# Fitting an antibody to a methionine-rich patch on an amidotransferase domain

Methionine, isoleucine and phenylalanine side chains offer an antibody plenty of oily surface but little to hydrogen-bond with. At this site on an Asn/Gln amidotransferase domain-containing protein from Sterolibacteriaceae, they sit on helices, bordered by loops containing glycine, serine and lysine. The chemical problem is to cover that surface without stranding polar groups away from water.

All structures and effects described here are computed, and none has been confirmed by experiment.

Target sequence: MAYSIDSKVGELLDNAAPRAVIDNLMPELATNPQIGMARGMSLKMIAGFSGGKITKEMLAAVNDELQKL

Starting antibody Fv: VH: EVKLVESGEGLVKPGGSLKLSCAASGFIKNYLAASWVRQTPEKRLDWVAYIFQLFNTIYYADTVKGRFTISRDNARNTLYLQMSSLKSEDTAMYYCTRIRLLKDGGYIDVWGTGTTVTVSS VL: DIVMTQSQKFMSTSVGDRVSVTCKASQNIGNNLAWYQQKSGQSPKVVIYSASNRYSGVPDRFTGSGSGTDFTLTISNVQSEDLAEYFCHQSNPSRFTFGGGTKLEIK

Predicted starting complex, target first:
């Protein structure tokens, strides 16, 4: 059960451990009312479409925590 | 099934303005990405603009930046393209499109029927 | 910016033949490549997505292949209804770009 920024967002949000990482480090994403439509996208893909709102630094921090799980 | 129908066709002079609308039969608001693509008289496809709903991120082609505005009305399930400072090179068939985004790529899964914009003296 | 090049503007073939339409990307796009078919007087329609996946309802004679920078749409056993223009497309998050199109004539 390895998680990373290449995991589908739906998988990250549906499992308690990675969900907690997202809730802590990307709370605006976790609470976005439209996030359900993005469940099939990777977190990395979403960041590419974010116009810089999800930074490389945020992605790296999230990935580090996800890989400790 | 989602169907996209554009309207607002027109013949305008250079420097003029026009607003295109795209009505969706179905839930365009349930997709993260929508765009306008135009086809020139030479049949070349040019991307014009897209909107990514999750962050309200908008991207424009360099050739239309500052002159065109894409917007979305979720209550009316409608996509808009406000065009100003029109030039002859803006003459094209304009398609509204729905973009399907996958884990590591995307594609246009629905094209509208198209509406014609002609910019001529 | 990523330039998509379709080097053949026109191709002529016969019913029953095999034809290949090529598309080159100016940089590596992985499998982020779609093919669209446009028949005269109609809107484009997706045929292939993610380089090799047939869209629902597309006949088995349509095959997409390639990755990185070189992509091919192959139509085997060409039928008269395959008369159309074919475009490749990539969807980089900052910008979408299309190939110039390849018009398939069937004799």
């Amino acid at each position: 059960m390895a998680y990373s920024i290449d995991s589908k967002v739906g998988e990250l949000l549906d499992n308690a451990a990675p969900r907690a990482v997202i809730d802590n480090l990307m709370p605006e994403l976790a609470t976005n009312p439209q996030i359900g439509m993005a469940r099939g996208m990777s977190l990395k893909m979403i960041a590419g479409f974010s116009g810089g709102k999800i930074t490389k630094e945020m992605l790296a921090a999230v990935n580090d925590e996800l890989q400790k799980l | 099934e989602v169907k996209l129908v554009e309207s607002g066709e027109g013949l305008v002079k250079p420097g003029g303005s026009l607003k295109l609308s795209c009505a969706a039969s179905g839930f365009i608001k349930n997709y993260l990405a929508a765009s306008w693509v135009r086809q020139t008289p030479e049949k070349r496809l040019d991307w014009v603009a897209y909107i990514f709903q999750l962050f309200n991120t908008i991207y424009y082609a360099d050739t239309v930046k500052g002159r065109f505005t894409i917007s979305r009305d979720n209550a009316r399930n409608t996509l808009y393209l406000q065009m100003s400072s029109l030039k002859s090179e803006d003459t094209a068939m304009y398609y509204c499109t729905r973009i399907r985004l996958l884990k590591d790529g995307g594609y246009i899964d629905v094209w509208g029927t198209g509406t014609t914009v002609t910019v001529s003296s | 910016d990523i330039v998509m090049t379709q080097s053949q503007k026109f191709m002529s073939t016969s019913v029953g033949d095999r034809v290949s339409v090529t598309c080159k990307a100016s940089q590596n796009i992985g499998n982020n490549l779609a093919w669209y078919q446009q028949k005269s007087g109609q809107s484009p329609k997706v045929v292939i997505y993610s380089a090799s996946n047939r869209y629902s309802g597309v006949p088995d004679r349509f095959t997409g292949s390639g990755s990185g920078t070189d992509f091919t749409l192959t139509i085997s056993n060409v039928q008269s209804e395959d008369l159309a223009e074919y475009f490749c497309h990539q969807s980089n998050p900052s910008r979408f770009t299309f190939g110039g199109g390849t018009k398939l004539e069937i004799k």

Binder residues are labelled HC (heavy chain) or LC (light chain) and numbered sequentially along each chain. Each candidate is made from the running best and compared with it.

## CDR-H3 and its surroundings

The first candidate pairs HC Lys29→Arg with HC Lys103→Pro and is predicted to diminish binding sharply, so the starting design stays. HC Lys29 only brushes target Met37, whereas HC Lys103 lies against target Lys8 and Ser42 and hydrogen-bonds through its backbone to Gly40 and Ser42. The variant cannot be placed reliably on the target. Proline lacks a backbone NH and restricts loop shape, making it the likelier cause, though the swaps are not tested separately.

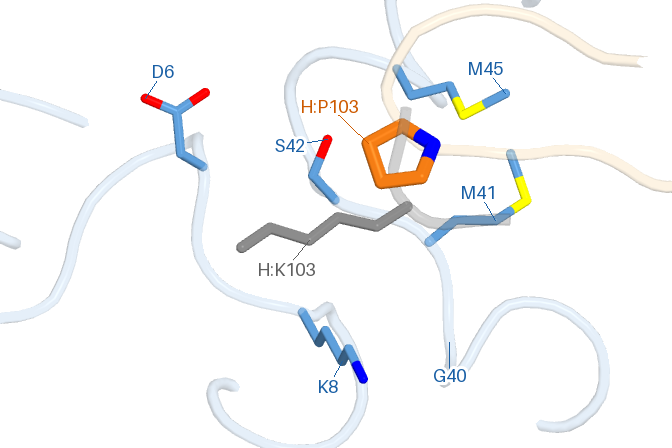
HC Lys103→Pro near target Lys8, Gly40 and Ser42, with the old side chain in gray, the new one in orange and target residues in blue. Here and below, any dashes link polar atoms that lie close in one sampled model; only those that persist from model to model count as bonds in the text.

HC Leu101→Tyr leaves predicted binding about the same and is not kept. The leucine rests on target Met41 and Phe49. Tyrosine retains these and reaches Met45, while HC Phe55 picks up target Phe49. The cost of bringing a hydroxyl into oily surroundings may offset the extra contact.

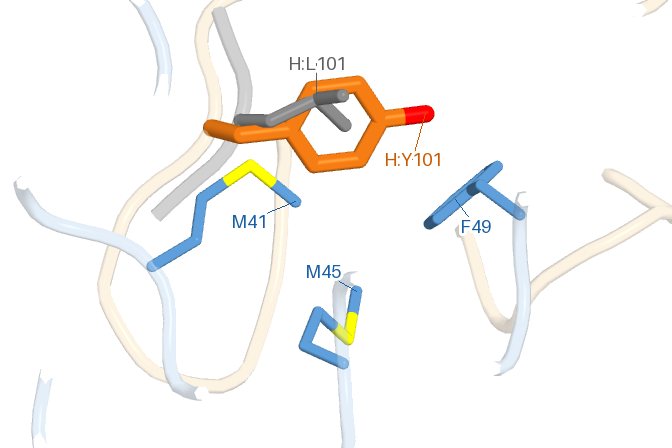
HC Leu101→Tyr beside target Met41, Met45 and Phe49.

## CDR-H2 and CDR-L3

Together, HC Gln53→Ala and LC Ser94→Gly are predicted to improve binding, and this candidate becomes the running best. The glutamine sits against target Gln34, which alanine hardly reaches. Neither residue at LC 94 makes lasting contact with the target. The contacts do not explain the gain, and neither swap can claim it alone.

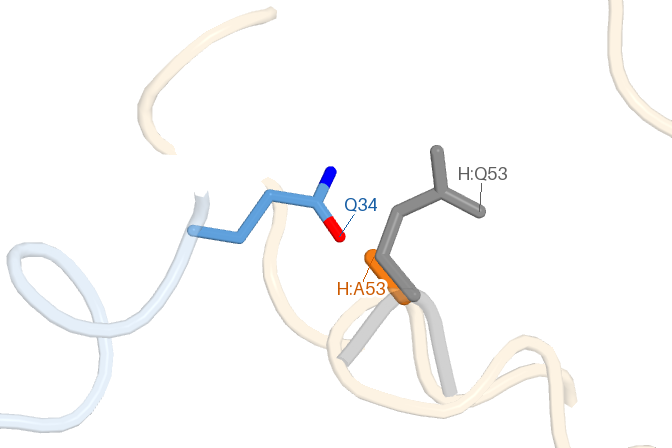
HC Gln53→Ala next to target Gln34.

Combining HC Phe55→Ala, HC Leu102→Tyr, HC Lys103→Glu and LC Pro93→Phe is predicted to impair binding severely, and the set is dropped. No dependable model of the complex emerges. HC Leu102 is peripheral, but HC Phe55 had covered target Ile46, Ser50, Lys53 and Ile54, HC Lys103 had held target Ser42, and LC Pro93 had fitted against target Met45, Gly48 and Phe49. Removing a ring, reversing a charge or crowding a close fit could each contribute.

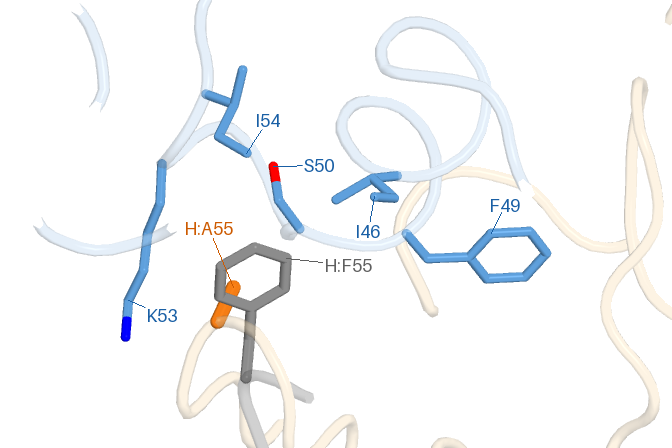
HC Phe55→Ala with target Ile46, Phe49, Ser50, Lys53 and Ile54.

On its own, LC Gly94→Lys is predicted to diminish binding, so glycine stays. Where glycine has no regular partner, lysine just grazes target Gly48. HC Asn74 gains contact with target Gln34, but HC Tyr50 loses target Phe49, HC Thr57 loses its hydrogen bond to that residue's backbone, and HC Lys103 leaves target Lys8. Such scattered changes suggest that the long, charged side chain shifts how the whole antibody sits.

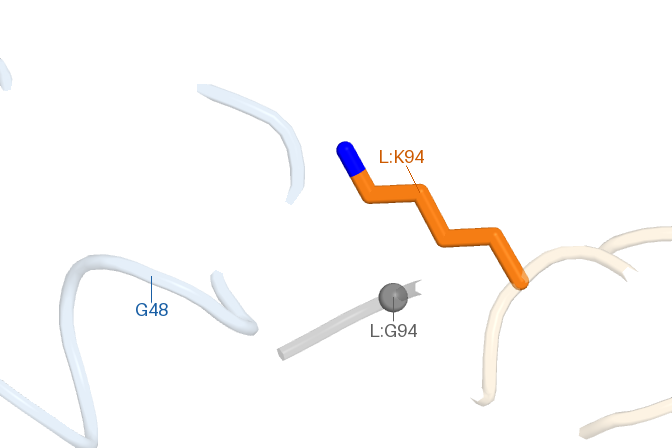
LC Gly94→Lys near target Gly48.

## Around target Met41, Ile46 and Phe49

HC Leu101→Phe is predicted to boost binding and joins the running best. Its partners remain target Met41 and Phe49, so the gain probably reflects a better fit: a flat ring suits both methionine sulfur and another aromatic ring. The neutral result with tyrosine, although from an earlier design, suggests that this spot prefers its ring without a hydroxyl.

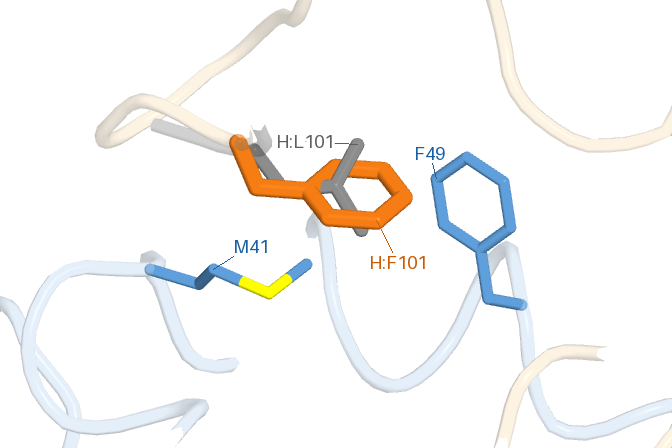
HC Leu101→Phe beside target Met41 and Phe49.

The candidate with HC Leu54→Pro, LC Pro93→Lys, LC Gly94→Pro and LC Phe96→His is predicted to impair binding greatly and is set aside. HC 54 keeps its backbone hydrogen bond to target Asn32 but gives up the leucine's packing against Asn32, Gln34, Ile35 and Ile46. Lysine at LC 93 abandons target Met45, Gly48 and Phe49, and histidine at LC 96 only skims the Phe49 that phenylalanine had pressed against. The new proline at LC 94 does reach target Phe49, but apparently cannot replace so much nonpolar contact.

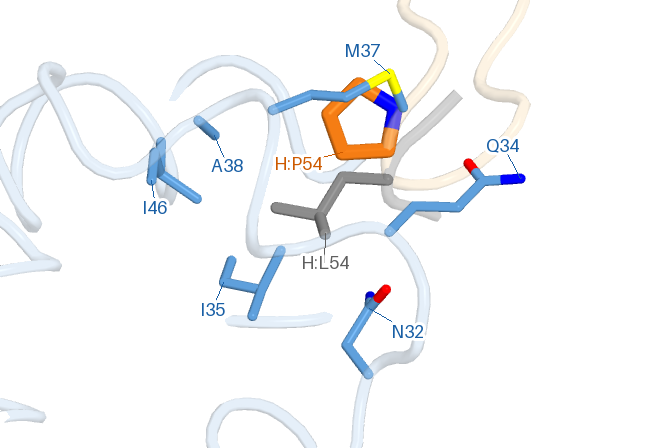
HC Leu54→Pro among target Asn32, Gln34, Ile35 and Ile46.

With HC Phe55→Arg and HC Leu102→Phe, the candidate is predicted to diminish binding drastically, and the running best stands. HC Leu102 had made only glancing contact with target Gly40 and Met41, while HC Phe55 had lain across target Ile46, Ser50, Lys53 and Ile54. The variant's placement is too uncertain to read. Arginine plausibly suits neither the isoleucines nor the positive lysine, though added bulk at HC 102 may also matter.

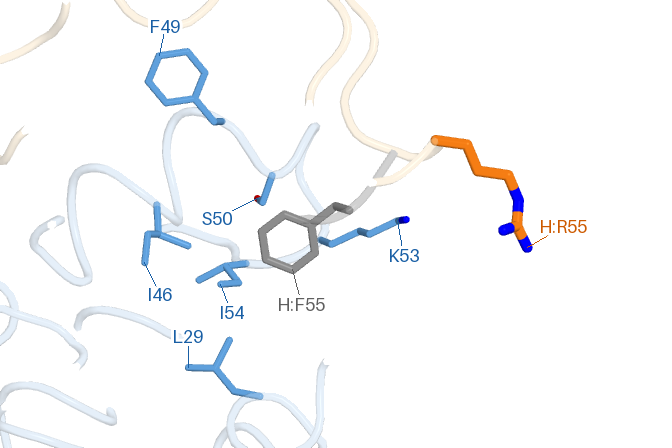
HC Phe55→Arg, laid onto the earlier design's pose, with target Ile46, Ser50, Lys53 and Ile54.

HC Tyr50→Phe, HC Tyr59→Pro, HC Phe101→Gly and HC Gly105→Arg are jointly predicted to impair binding heavily, and none is retained. Again there is no trustworthy arrangement to inspect. All the replaced aromatics had touched target Phe49, and HC Tyr59 had also hydrogen-bonded to the backbone of target Gly48 and Gly51. Losing the rings at HC 59 and 101 probably uncovers the oily patch, and arginine adds bulk and charge near target Met45.

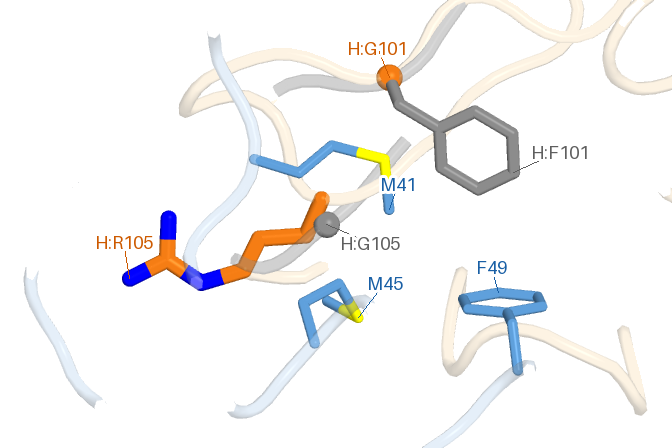
HC Phe101→Gly and HC Gly105→Arg, laid onto the earlier design's pose, near target Met41, Met45 and Phe49.

## The target loop around Ser50 and Gly51

Pairing HC Phe55→Gln with HC Tyr59→Leu is predicted to diminish binding, so neither goes forward. Glutamine keeps the backbone hydrogen bond to target Lys53 and still meets Ser50 and Ile54, but loses packing with Ile46 and Lys53. Leucine loses the tyrosine's hydrogen bonds and its contact with target Phe49. Neighbours adjust, with HC Phe52 reaching target Ile46 and HC Tyr50 replacing HC Thr57 as a hydrogen-bond partner of the target Phe49 backbone. This rearrangement seems insufficient to replace the rings.

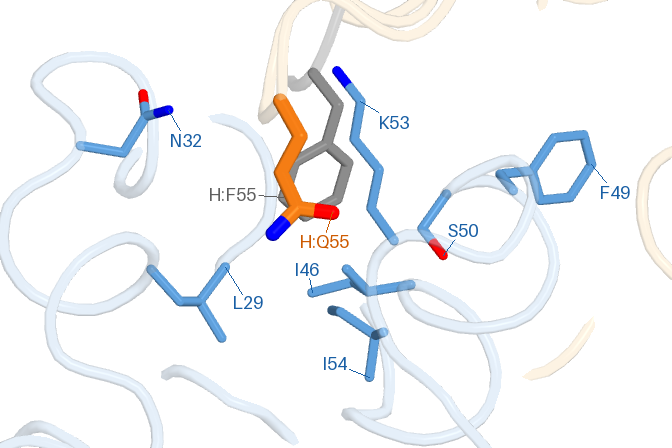
HC Phe55→Gln with target Ile46, Ser50, Lys53 and Ile54.

A candidate carrying HC Tyr31→Ile, HC Thr57→Val, HC Gly105→Asp and LC Phe96→Trp is predicted to improve binding and takes over as the running best. Valine, shaped like threonine but nonpolar, gives up the hydrogen bond to the target Phe49 backbone, keeps Ser50 and adds Gly51. Tryptophan offers target Phe49 a broader ring, and HC Phe55 now reaches target Leu29. HC 31 and HC 105 remain at the fringes of target Met37 and Met45, respectively. Closer nonpolar packing may explain the gain, but the credit belongs to the set.

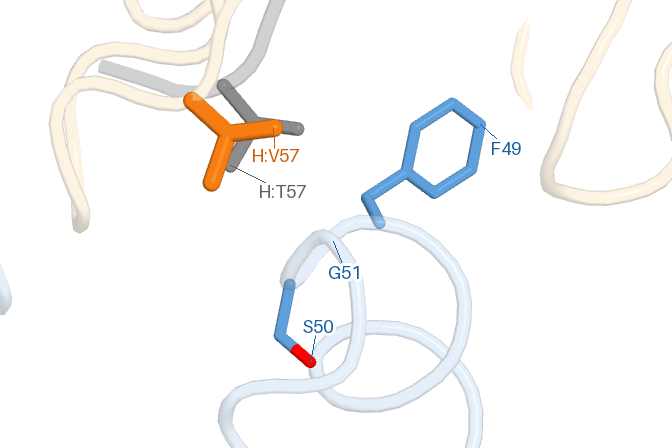
HC Thr57→Val beside target Phe49, Ser50 and Gly51.

## The rim of the interface

HC Asn30→Ser makes no appreciable difference to predicted binding, and asparagine stays. Both small polar side chains merely skirt target Met37, so there is probably little to gain or lose.

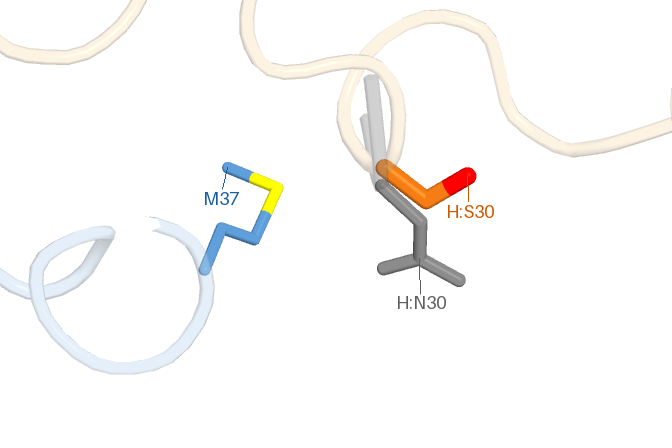
HC Asn30→Ser near target Met37.

Predicted binding also holds about level with LC Asn53→Ser, which is not adopted. Neither side chain at this CDR-L2 position engages the target. LC Pro93 loses its contact with target Met45, at no evident cost.

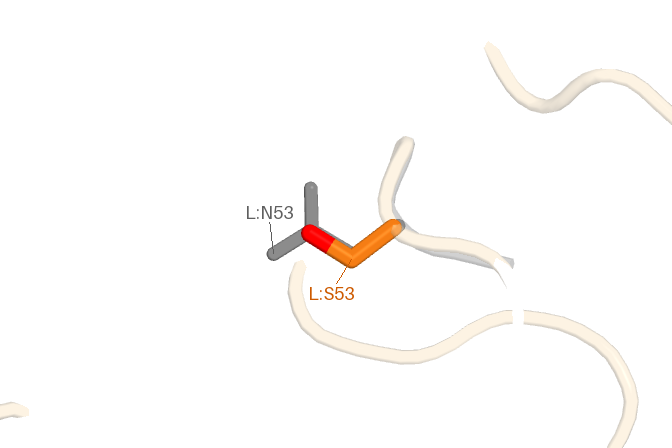
LC Asn53→Ser, with no target residue close enough to be drawn.

HC Asn30→Glu leaves predicted binding essentially unchanged and is passed over. Glutamate, like asparagine, scarcely meets target Met37. Tolerance of both serine and a negative charge suggests a position that mostly faces water.

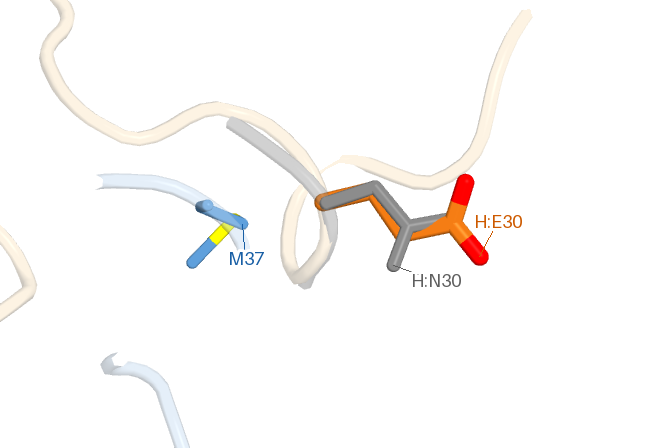
HC Asn30→Glu near target Met37.

Applying HC Asp105→Gly with HC Ile108→Leu is predicted to impair binding, so the running best holds. HC 105 stays at the edge of target Met45, and HC 108 stays clear of the target. Yet HC Phe101 and LC Pro93 both lose target Met45, and HC Phe55 loses target Leu29. The swapped positions may help shape CDR-H3, though this pair cannot show which matters.

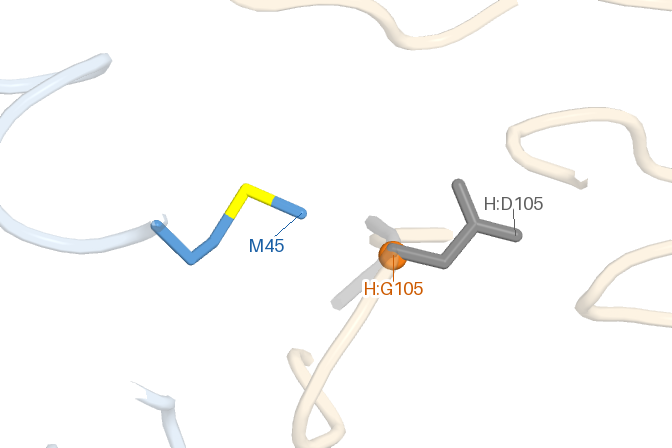
HC Asp105→Gly near target Met45.

## The assembled interface

The best design overall carries HC Tyr31→Ile, Gln53→Ala, Thr57→Val, Leu101→Phe and Gly105→Asp, plus LC Ser94→Gly and Phe96→Trp. It is predicted to boost binding greatly over the start, with moderate confidence in the modelled interface.

Final sequence: VH: EVKLVESGEGLVKPGGSLKLSCAASGFIKNILAASWVRQTPEKRLDWVAYIFALFNVIYYADTVKGRFTISRDNARNTLYLQMSSLKSEDTAMYYCTRIRFLKDDGYIDVWGTGTTVTVSS VL: DIVMTQSQKFMSTSVGDRVSVTCKASQNIGNNLAWYQQKSGQSPKVVIYSASNRYSGVPDRFTGSGSGTDFTLTISNVQSEDLAEYFCHQSNPGRWTFGGGTKLEIK

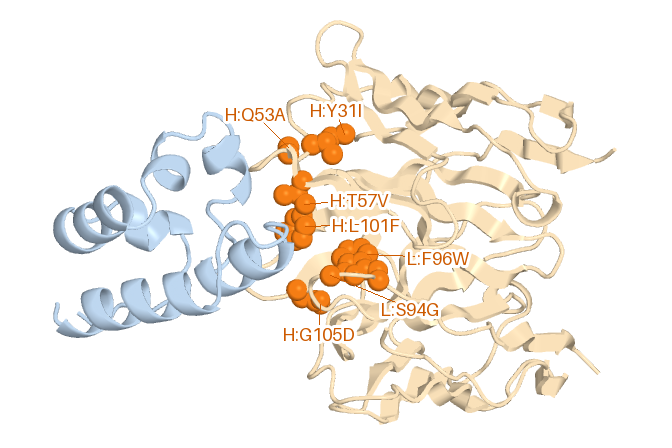
The whole final complex, with the target in pale blue, the binder in pale orange and side chains that differ from the start as orange spheres.

## What this target wants

The predictions favor an aromatic enclosure for target Phe49, formed by HC Tyr50, HC Phe52, HC Phe101 and LC Trp96 and completed by compact LC Pro93. Phenylalanine at HC 101, which also covers target Met41 and Met45, is the only improvement traced to a single swap.

Alongside it, the models favor nonpolar side chains: HC Leu32 against target Met37 and Ala38, HC Leu54 against target Ile35 and Ile46, and HC Phe55 across target Leu29, Ile46 and Ile54. HC Val57 and HC Tyr59 cover the target loop at Gly51. Hydrogen bonds secure the edges, from the HC Leu54 backbone to target Asn32, from HC Lys103 to target Asp6 and Ser42, and from HC Asp104 to target Ser42.

The predictions argue against lysine at LC 94, where glycine serves better. Less firmly, since these swaps come in groups, they disfavor small or polar replacements for HC Phe55, removing the rings at HC 59 or 101, proline at HC 54 or 103, and reverting HC Asp105 to glycine. HC 30 and LC 53 tolerate the polar swaps tried, but show no predicted gain.